# Shaping a helical minibinder against a polyketide cyclase

The target is a polyketide cyclase from Gammaproteobacteria, possibly a single domain of it: MLSIPFTVRRSIEIDKPPDSIFTSISDFNTWRSWSPWLSQEPECPVEIGGVPGKPGHKQSWDGKKIGSGHMELSTVVPGQTLEYDLSFVKPWKSQSKAAFEFEQEGQATRVTWSMEGTLPIFLFFMKKKMSAMVAKDYERGLAMLKKLLEAET

The starting design is a 64-residue minibinder: NPPPTLSESIRMLMRGARATFVAIQKDGSISKEDKAKVAADFKDFSEDHLDLYLDAVAEEEAAQ

Predicted starting complex, target first:
Amino acid sequence: MLSIPFTVRRSIEIDKPPDSIFTSISDFNTWRSWSPWLSQEPECPVEIGGVPGKPGHKQSWDGKKIGSGHMELSTVVPGQTLEYDLSFVKPWKSQSKAAFEFEQEGQATRVTWSMEGTLPIFLFFMKKKMSAMVAKDYERGLAMLKKLLEAET
Amino acid sequence: NPPPTLSESIRMLMRGARATFVAIQKDGSISKEDKAKVAADFKDFSEDHLDLYLDAVAEEEAAQ
């Protein structure tokens, strides 16, 4: 009611079957190889917990440049959907949902990375800038993921 | 030139949020009930981010 919804959604086509892409994304141990944020702060501390690919799998990061937060895998539909609870802590606190969707397109997979959340109305001036920043980060991360996975056998 | 520090980023966000909050409270087209809800949310926001700000300042001073 007194908040502003925001949504970011970006897609890329990766020339790999859904299961192989899904396996990589569902394991936070792979994210340092393709995360657009960790490339900006390679020494950012990251703690990983839970079982990869299972609800409860989580990462927490505490960066000096990229800020801090945590992210927990909440819903797994094998080869189709990964949903996460996403919490930012620094520089400001917020809660959002993130998701990856996988749609097979012939020999390739369309991978969609999305984020949904709300902002308090007194932060409406941040909506456009924040959305644009996240969108560029998502595009960059998906491009790095594509390059990483397509370089494999 | 240089990117803002964490404490500077938090302060800039709080300044922008306060300015927007004040504008909302002065807007005659917004109901008294809605203004009260915004004020409660702004209070919670301000308390959370003051704590983050003070922690950031302390860490930055210790690192110098």

The site is largely hydrophobic. One patch comprises the target's Ile121, Phe122 and Leu123 in a loop, followed by helical Phe124 and Met126, with Leu2 nearby. Another runs from Val89 to Lys93 and includes Lys90, Pro91 and Trp92. The binder covers both with two helices.

Every structure and binding effect described here is computed, and none is measured. Substitutions are always in the binder, and each mutant is built from and compared with the current lead, the best design up to that point.

## Leu6→Gly and Asp34→Pro

Leu6, in helix 1, rests against the target's Lys90 and Pro91, while Asp34, in helix 2, touches the target's Leu2. The mutant ranks worse, and its position on the target is uncertain. Glycine removes a hydrophobic side chain and proline removes a backbone hydrogen-bond donor, so either could unsettle its helix.

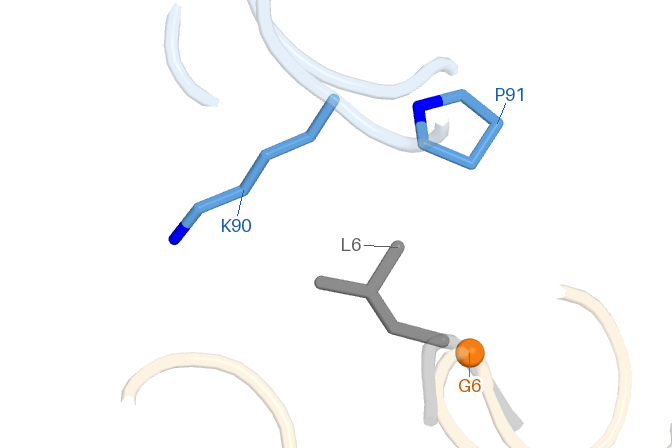
Leu6→Gly beside target Lys90 and Pro91, overlaid on the earlier pose, with the old side chain in gray, the new residue in orange and the target in blue. In every panel, a dashed line is a polar contact in that particular model; the text counts only contacts that most of the models share.

## Leu13→Phe and Lys37→Glu

Leu13, in helix 1, lies against the target's Trp92, Leu123 and Met126. Lys37, in helix 2, has no lasting target contact. This pair underperforms in silico and yields no reliable pose. A rigid ring may fit less well than leucine, although the charge reversal could also contribute.

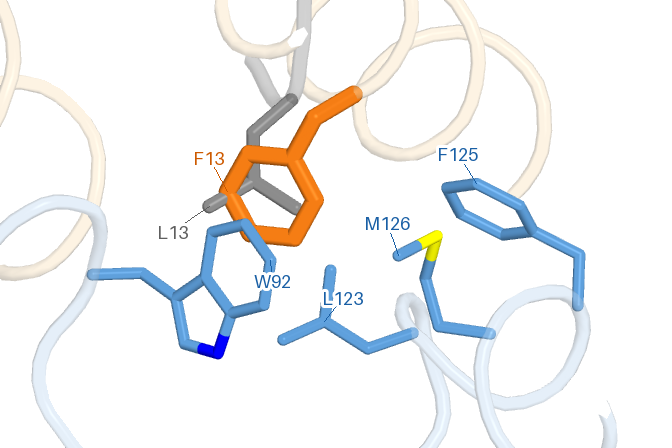
Leu13→Phe with target Trp92, Leu123, Phe125 and Met126.

## Leu13→Ile and Ala17→Phe

Leu13 is changed together with Ala17, one turn along the helix, whose methyl group meets the target's Phe122. Predicted affinity is much lower. No dependable complex emerges, but a plausible reading is that a ring cannot fit where only a methyl group sat. Isoleucine also moves the side-chain branch closer to the backbone.

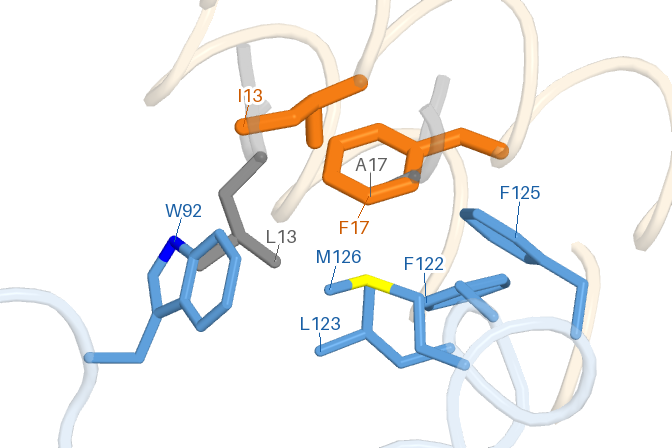
Leu13→Ile and Ala17→Phe near target Trp92, Phe122, Leu123 and Met126.

## Thr20→Val and Val38→Tyr

Thr20, in helix 1, contacts the target's Phe122 and Phe124; Val38, in helix 2, contacts its Leu2 and Ile121. The modelled interface deteriorates sharply, leaving the binding mode unresolved. Valine nearly matches threonine in shape, so tyrosine's bulk is the likelier problem, though the lost hydroxyl cannot be dismissed.

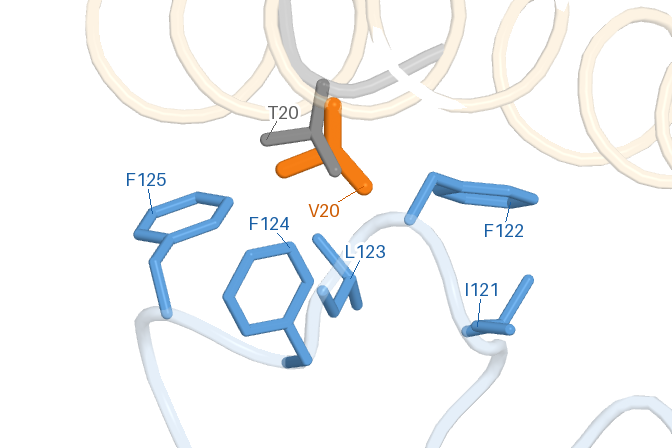
Thr20→Val among target residues Ile121 to Phe125, overlaid on the earlier pose.

## Ala17→Leu and Lys37→Tyr

Leucine replaces the alanine beside the target's Phe122, and tyrosine replaces a lysine with no steady partner on the target. The mutant ranks far worse and cannot be placed with confidence. Leucine suits the hydrophobic surroundings chemically, which suggests that space is the limitation at position 17.

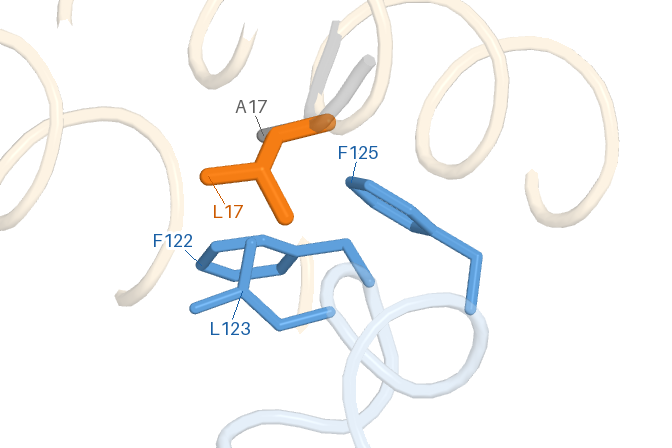
Ala17→Leu facing target Phe122, Leu123 and Phe125, overlaid on the earlier pose.

## Ala17→Arg and Glu59→Ser

Ala17 touches the target's Phe122, and Glu59, in helix 2, forms a salt bridge with the target's Lys90. With both replaced, the modelled interaction gets much weaker. The pose is uncertain, but two costs are plausible: arginine brings bulk and charge to a nonpolar patch, and serine cannot form the salt bridge.

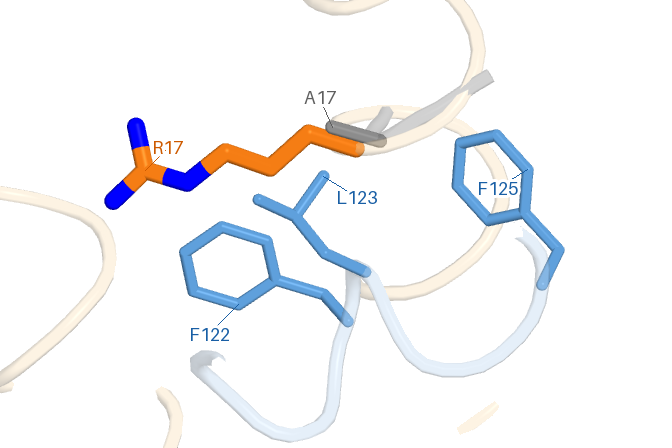
Ala17→Arg facing target Phe122, Leu123 and Phe125, overlaid on the earlier pose.

## Phe42→Tyr and Asp48→Phe

Both positions are in helix 2, where Phe42 meets the target's Phe122 and Asp48 lies against its Lys93. The modelled interface improves greatly, and this mutant becomes the current lead, carrying both substitutions forward.

Tyr42 keeps the Phe122 contact, while Phe48 nestles among the target's Lys64, Gly67, Lys90 and Pro91. Lysine stems, glycine backbone and a proline ring all offer surfaces for an aromatic side chain. This probably helps, although the two substitutions are not tested separately.

The binder also shifts. Its Leu6 and Ile10 leave Pro91, its Leu13 trades Trp92 for Phe125, and its Val38 and Asp41 now reach Phe122.

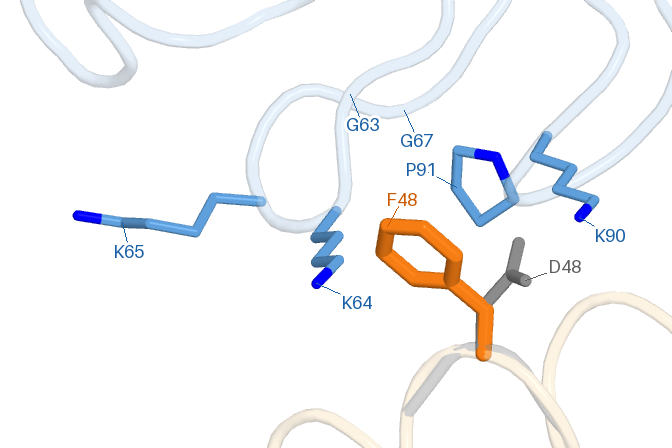
Asp48→Phe among target Lys64, Gly67, Lys90 and Pro91, with the old binder overlaid on the new pose.

## Val38→Tyr and Phe48→Trp

In the current lead, Val38 touches the target's Leu2, Ile121 and Phe122, and Phe48 occupies the patch between Lys64 and Pro91. Enlarging both gives a much lower predicted affinity. Trp48 keeps the earlier contacts and adds Lys65, but Tyr38 misses Phe122, as does the binder's Ala17. The tyrosine may disturb packing around that ring, consistent with the earlier Val38→Tyr mutant.

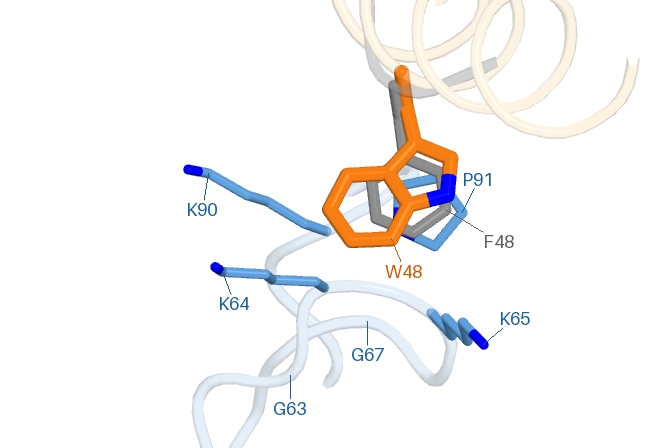
Phe48→Trp with target Lys64, Lys65, Gly67, Lys90 and Pro91.

## Leu13→Phe and Ala17→Asn

Leu13 now sits against the target's Phe125 and Met126, and Ala17 against its Phe122. The mutant underperforms by a wide margin in silico. Phe13 contacts Leu123, Met126 and Met130, and Asn17 contacts Leu123 instead of Phe122. The binder's Thr20 also loses Phe124, and its Val38 loses Phe122. The larger side chains seem to push helix 1 out of its close fit.

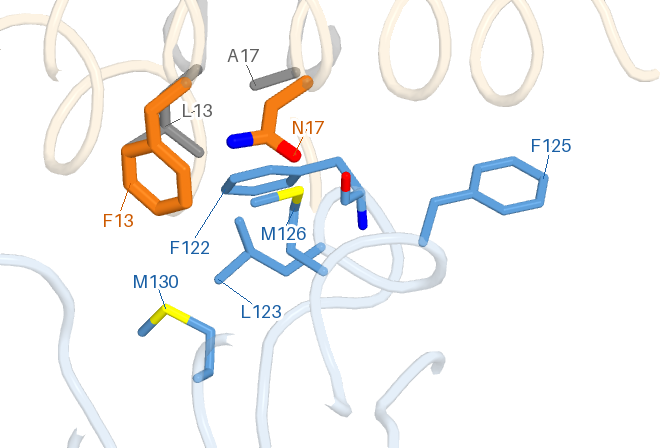
Leu13→Phe and Ala17→Asn with target Phe122, Leu123, Phe125, Met126 and Met130.

## Ala17→Tyr and Lys37→Met

Ala17 borders the target's Phe122, whereas Lys37 still has no steady target contact. The combination ranks far worse, with no trustworthy pose. Aromatic, aliphatic, charged and polar replacements for Ala17 have now all fared poorly. Each comes with a second substitution, but their shared feature, greater size, points to crowding.

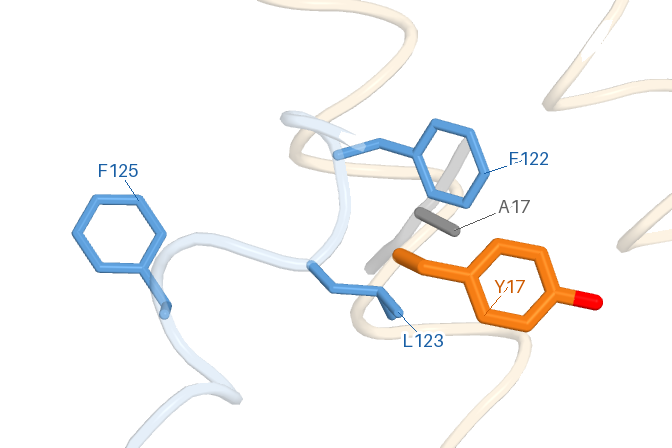
Ala17→Tyr beside target Phe122, Leu123 and Phe125.

## Val38→Leu and Phe45→Tyr

Val38 contacts the target's Leu2, Ile121 and Phe122. Phe45, in helix 2, lies among its Trp92, Phe122 and Leu123 and makes a backbone-to-backbone hydrogen bond with Pro91. The modelled interaction becomes far weaker.

Tyr45 preserves those contacts, while Leu38 keeps only Ile121 and the binder's Phe21 gains Phe122. Leucine may fit less snugly than compact valine, or the added hydroxyl may be costly in nonpolar surroundings; the contacts cannot distinguish the two.

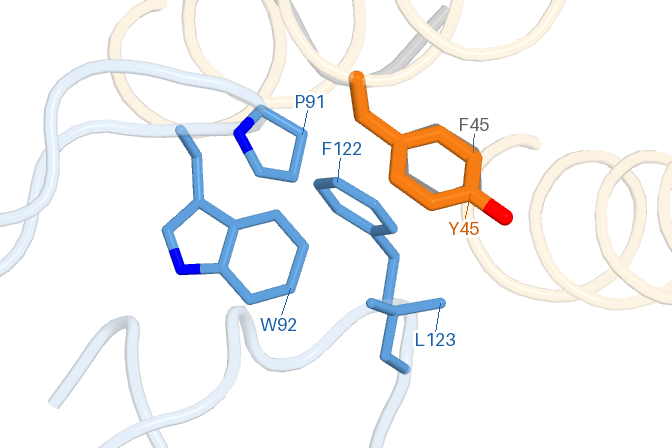
Phe45→Tyr with target Pro91, Trp92, Phe122 and Leu123.

## Phe45→Leu and Leu52→Thr

Phe45 spans the target's two patches, touching Trp92 as well as Phe122 and Leu123. Leu52, farther along helix 2, only grazes the target's Lys64 and Lys65. Predicted affinity is far lower, and the model settles on no clear arrangement. Leucine probably cannot replace the broad ring face at position 45, and threonine is also less favorable in a helix.

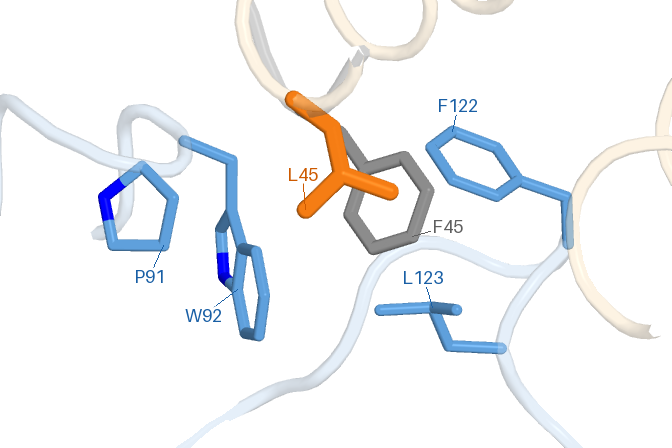
Phe45→Leu with target Pro91, Trp92, Phe122 and Leu123.

## Phe48→Leu and Leu52→Val

Phe48 contacts the target's Lys64, Gly67, Lys90 and Pro91, with Leu52 brushing Lys64 and Lys65. Shrinking both makes the modelled interface deteriorate markedly. Leu48 retains only Lys90 and Pro91, and Val52 has no steady contact.

The binder's Val38 also loses Phe122, its Asp44 loses a salt bridge to Lys93, and its Phe45 loses the backbone bond to Pro91. These wider changes suggest that the ring at position 48 helps seat the whole helix.

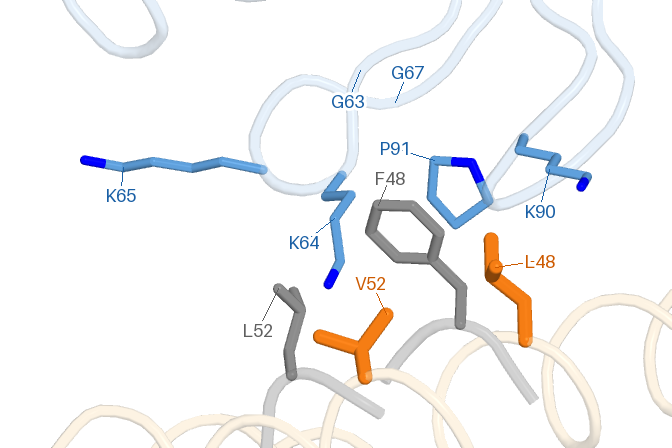
Phe48→Leu and Leu52→Val near target Lys64, Lys65, Gly67, Lys90 and Pro91.

## Leu13→Val and Asp34→Ile

Leu13 rests on the target's Phe125 and Met126, and Asp34 on its Leu2. This mutant falls far below the current lead in the computed ranking, without a credible pose. Valine may be too short to stand in for leucine. Since mutants with isoleucine and phenylalanine also rank worse, shape may matter more than hydrophobicity alone, though none isolates position 13.

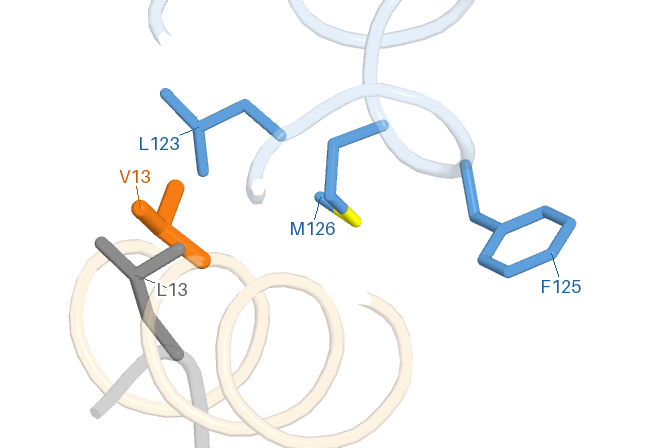
Leu13→Val facing target Leu123, Phe125 and Met126.

## Phe45→Tyr and Phe48→His

Phe45 adjoins the target's Trp92, Phe122 and Leu123, and Phe48 its Lys64, Gly67, Lys90 and Pro91. The modelled interaction gets much weaker, and the binder's placement is in doubt. Both positions remain aromatic but become more polar, which may make their burial costlier.

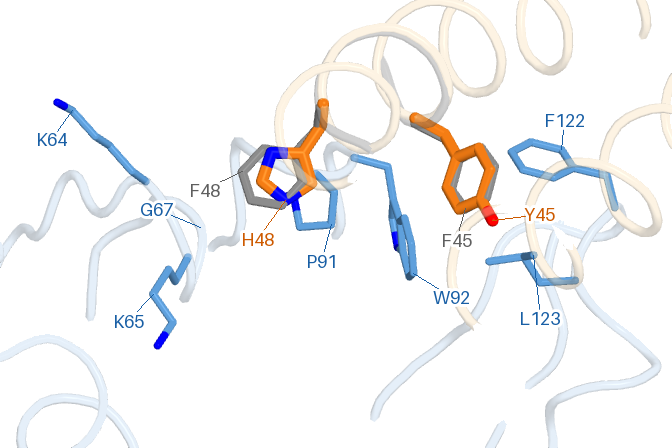
Phe45→Tyr and Phe48→His near target Lys64, Pro91, Trp92 and Phe122, overlaid on the earlier pose.

## Asp41→Thr and His49→Tyr

In helix 2, Asp41 touches the target's Phe122 and His49 its Pro91. The mutant outperforms the current lead in silico and takes its place, keeping both substitutions.

Thr41 retains Phe122 and adds Trp92 and Pro120, while Tyr49 stays on Pro91. The binder's Leu13 loses Phe125, and its Asp44 loses the Lys93 salt bridge. Replacing a charge with a small neutral side chain plausibly suits this hydrophobic spot, and tyrosine offers proline a broader ring. Either may account for the gain.

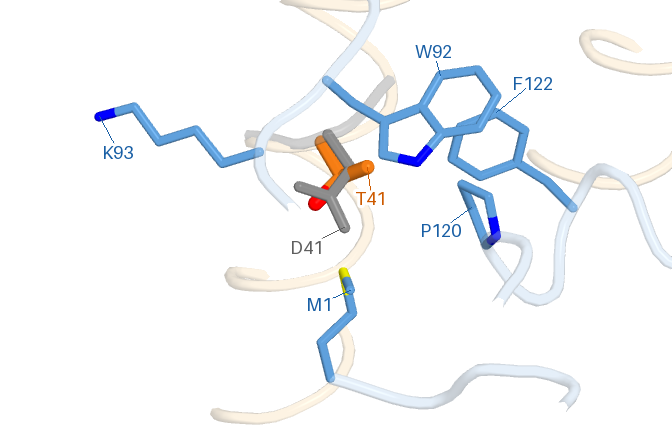
Asp41→Thr with target Trp92, Lys93, Pro120 and Phe122.

## The resulting design

The best design overall carries Asp41→Thr, Phe42→Tyr, Asp48→Phe and His49→Tyr. It ranks far better than the starting design, and its interface is predicted with confidence.

Its sequence is: NPPPTLSESIRMLMRGARATFVAIQKDGSISKEDKAKVAATYKDFSEFYLDLYLDAVAEEEAAQ

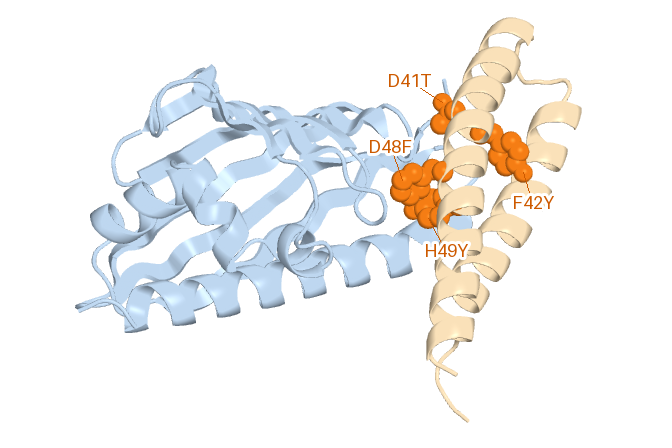
The final complex, with the target in pale blue, the binder in pale orange and the substituted side chains as orange spheres.

## What this target wants from a binder

The predictions favor a close, mostly nonpolar fit around the target's Phe122. Helix 1 supplies Ala17, Thr20 and Ile24, and helix 2 supplies Val38, Thr41, Tyr42 and Phe45. Positions 17 and 38 appear to need compact side chains, and position 41 a small neutral one. Nearby, leucine is the favored residue at position 13, against the target's Met126.

The rest of the interface relies on rings. The binder's Phe45 links the Phe122 patch to Trp92, its Phe48 lies between Lys64 and Pro91, and its Tyr49 covers Pro91, with Leu52 touching Lys65 at the edge.

The predictions disfavor enlarging Ala17 or Val38, reshaping Leu13, making Phe45 or Phe48 smaller or more polar, and placing glycine or proline in the helices. Because every mutant changes two residues, these preferences are inferences, firmest where a pattern recurs with different partners.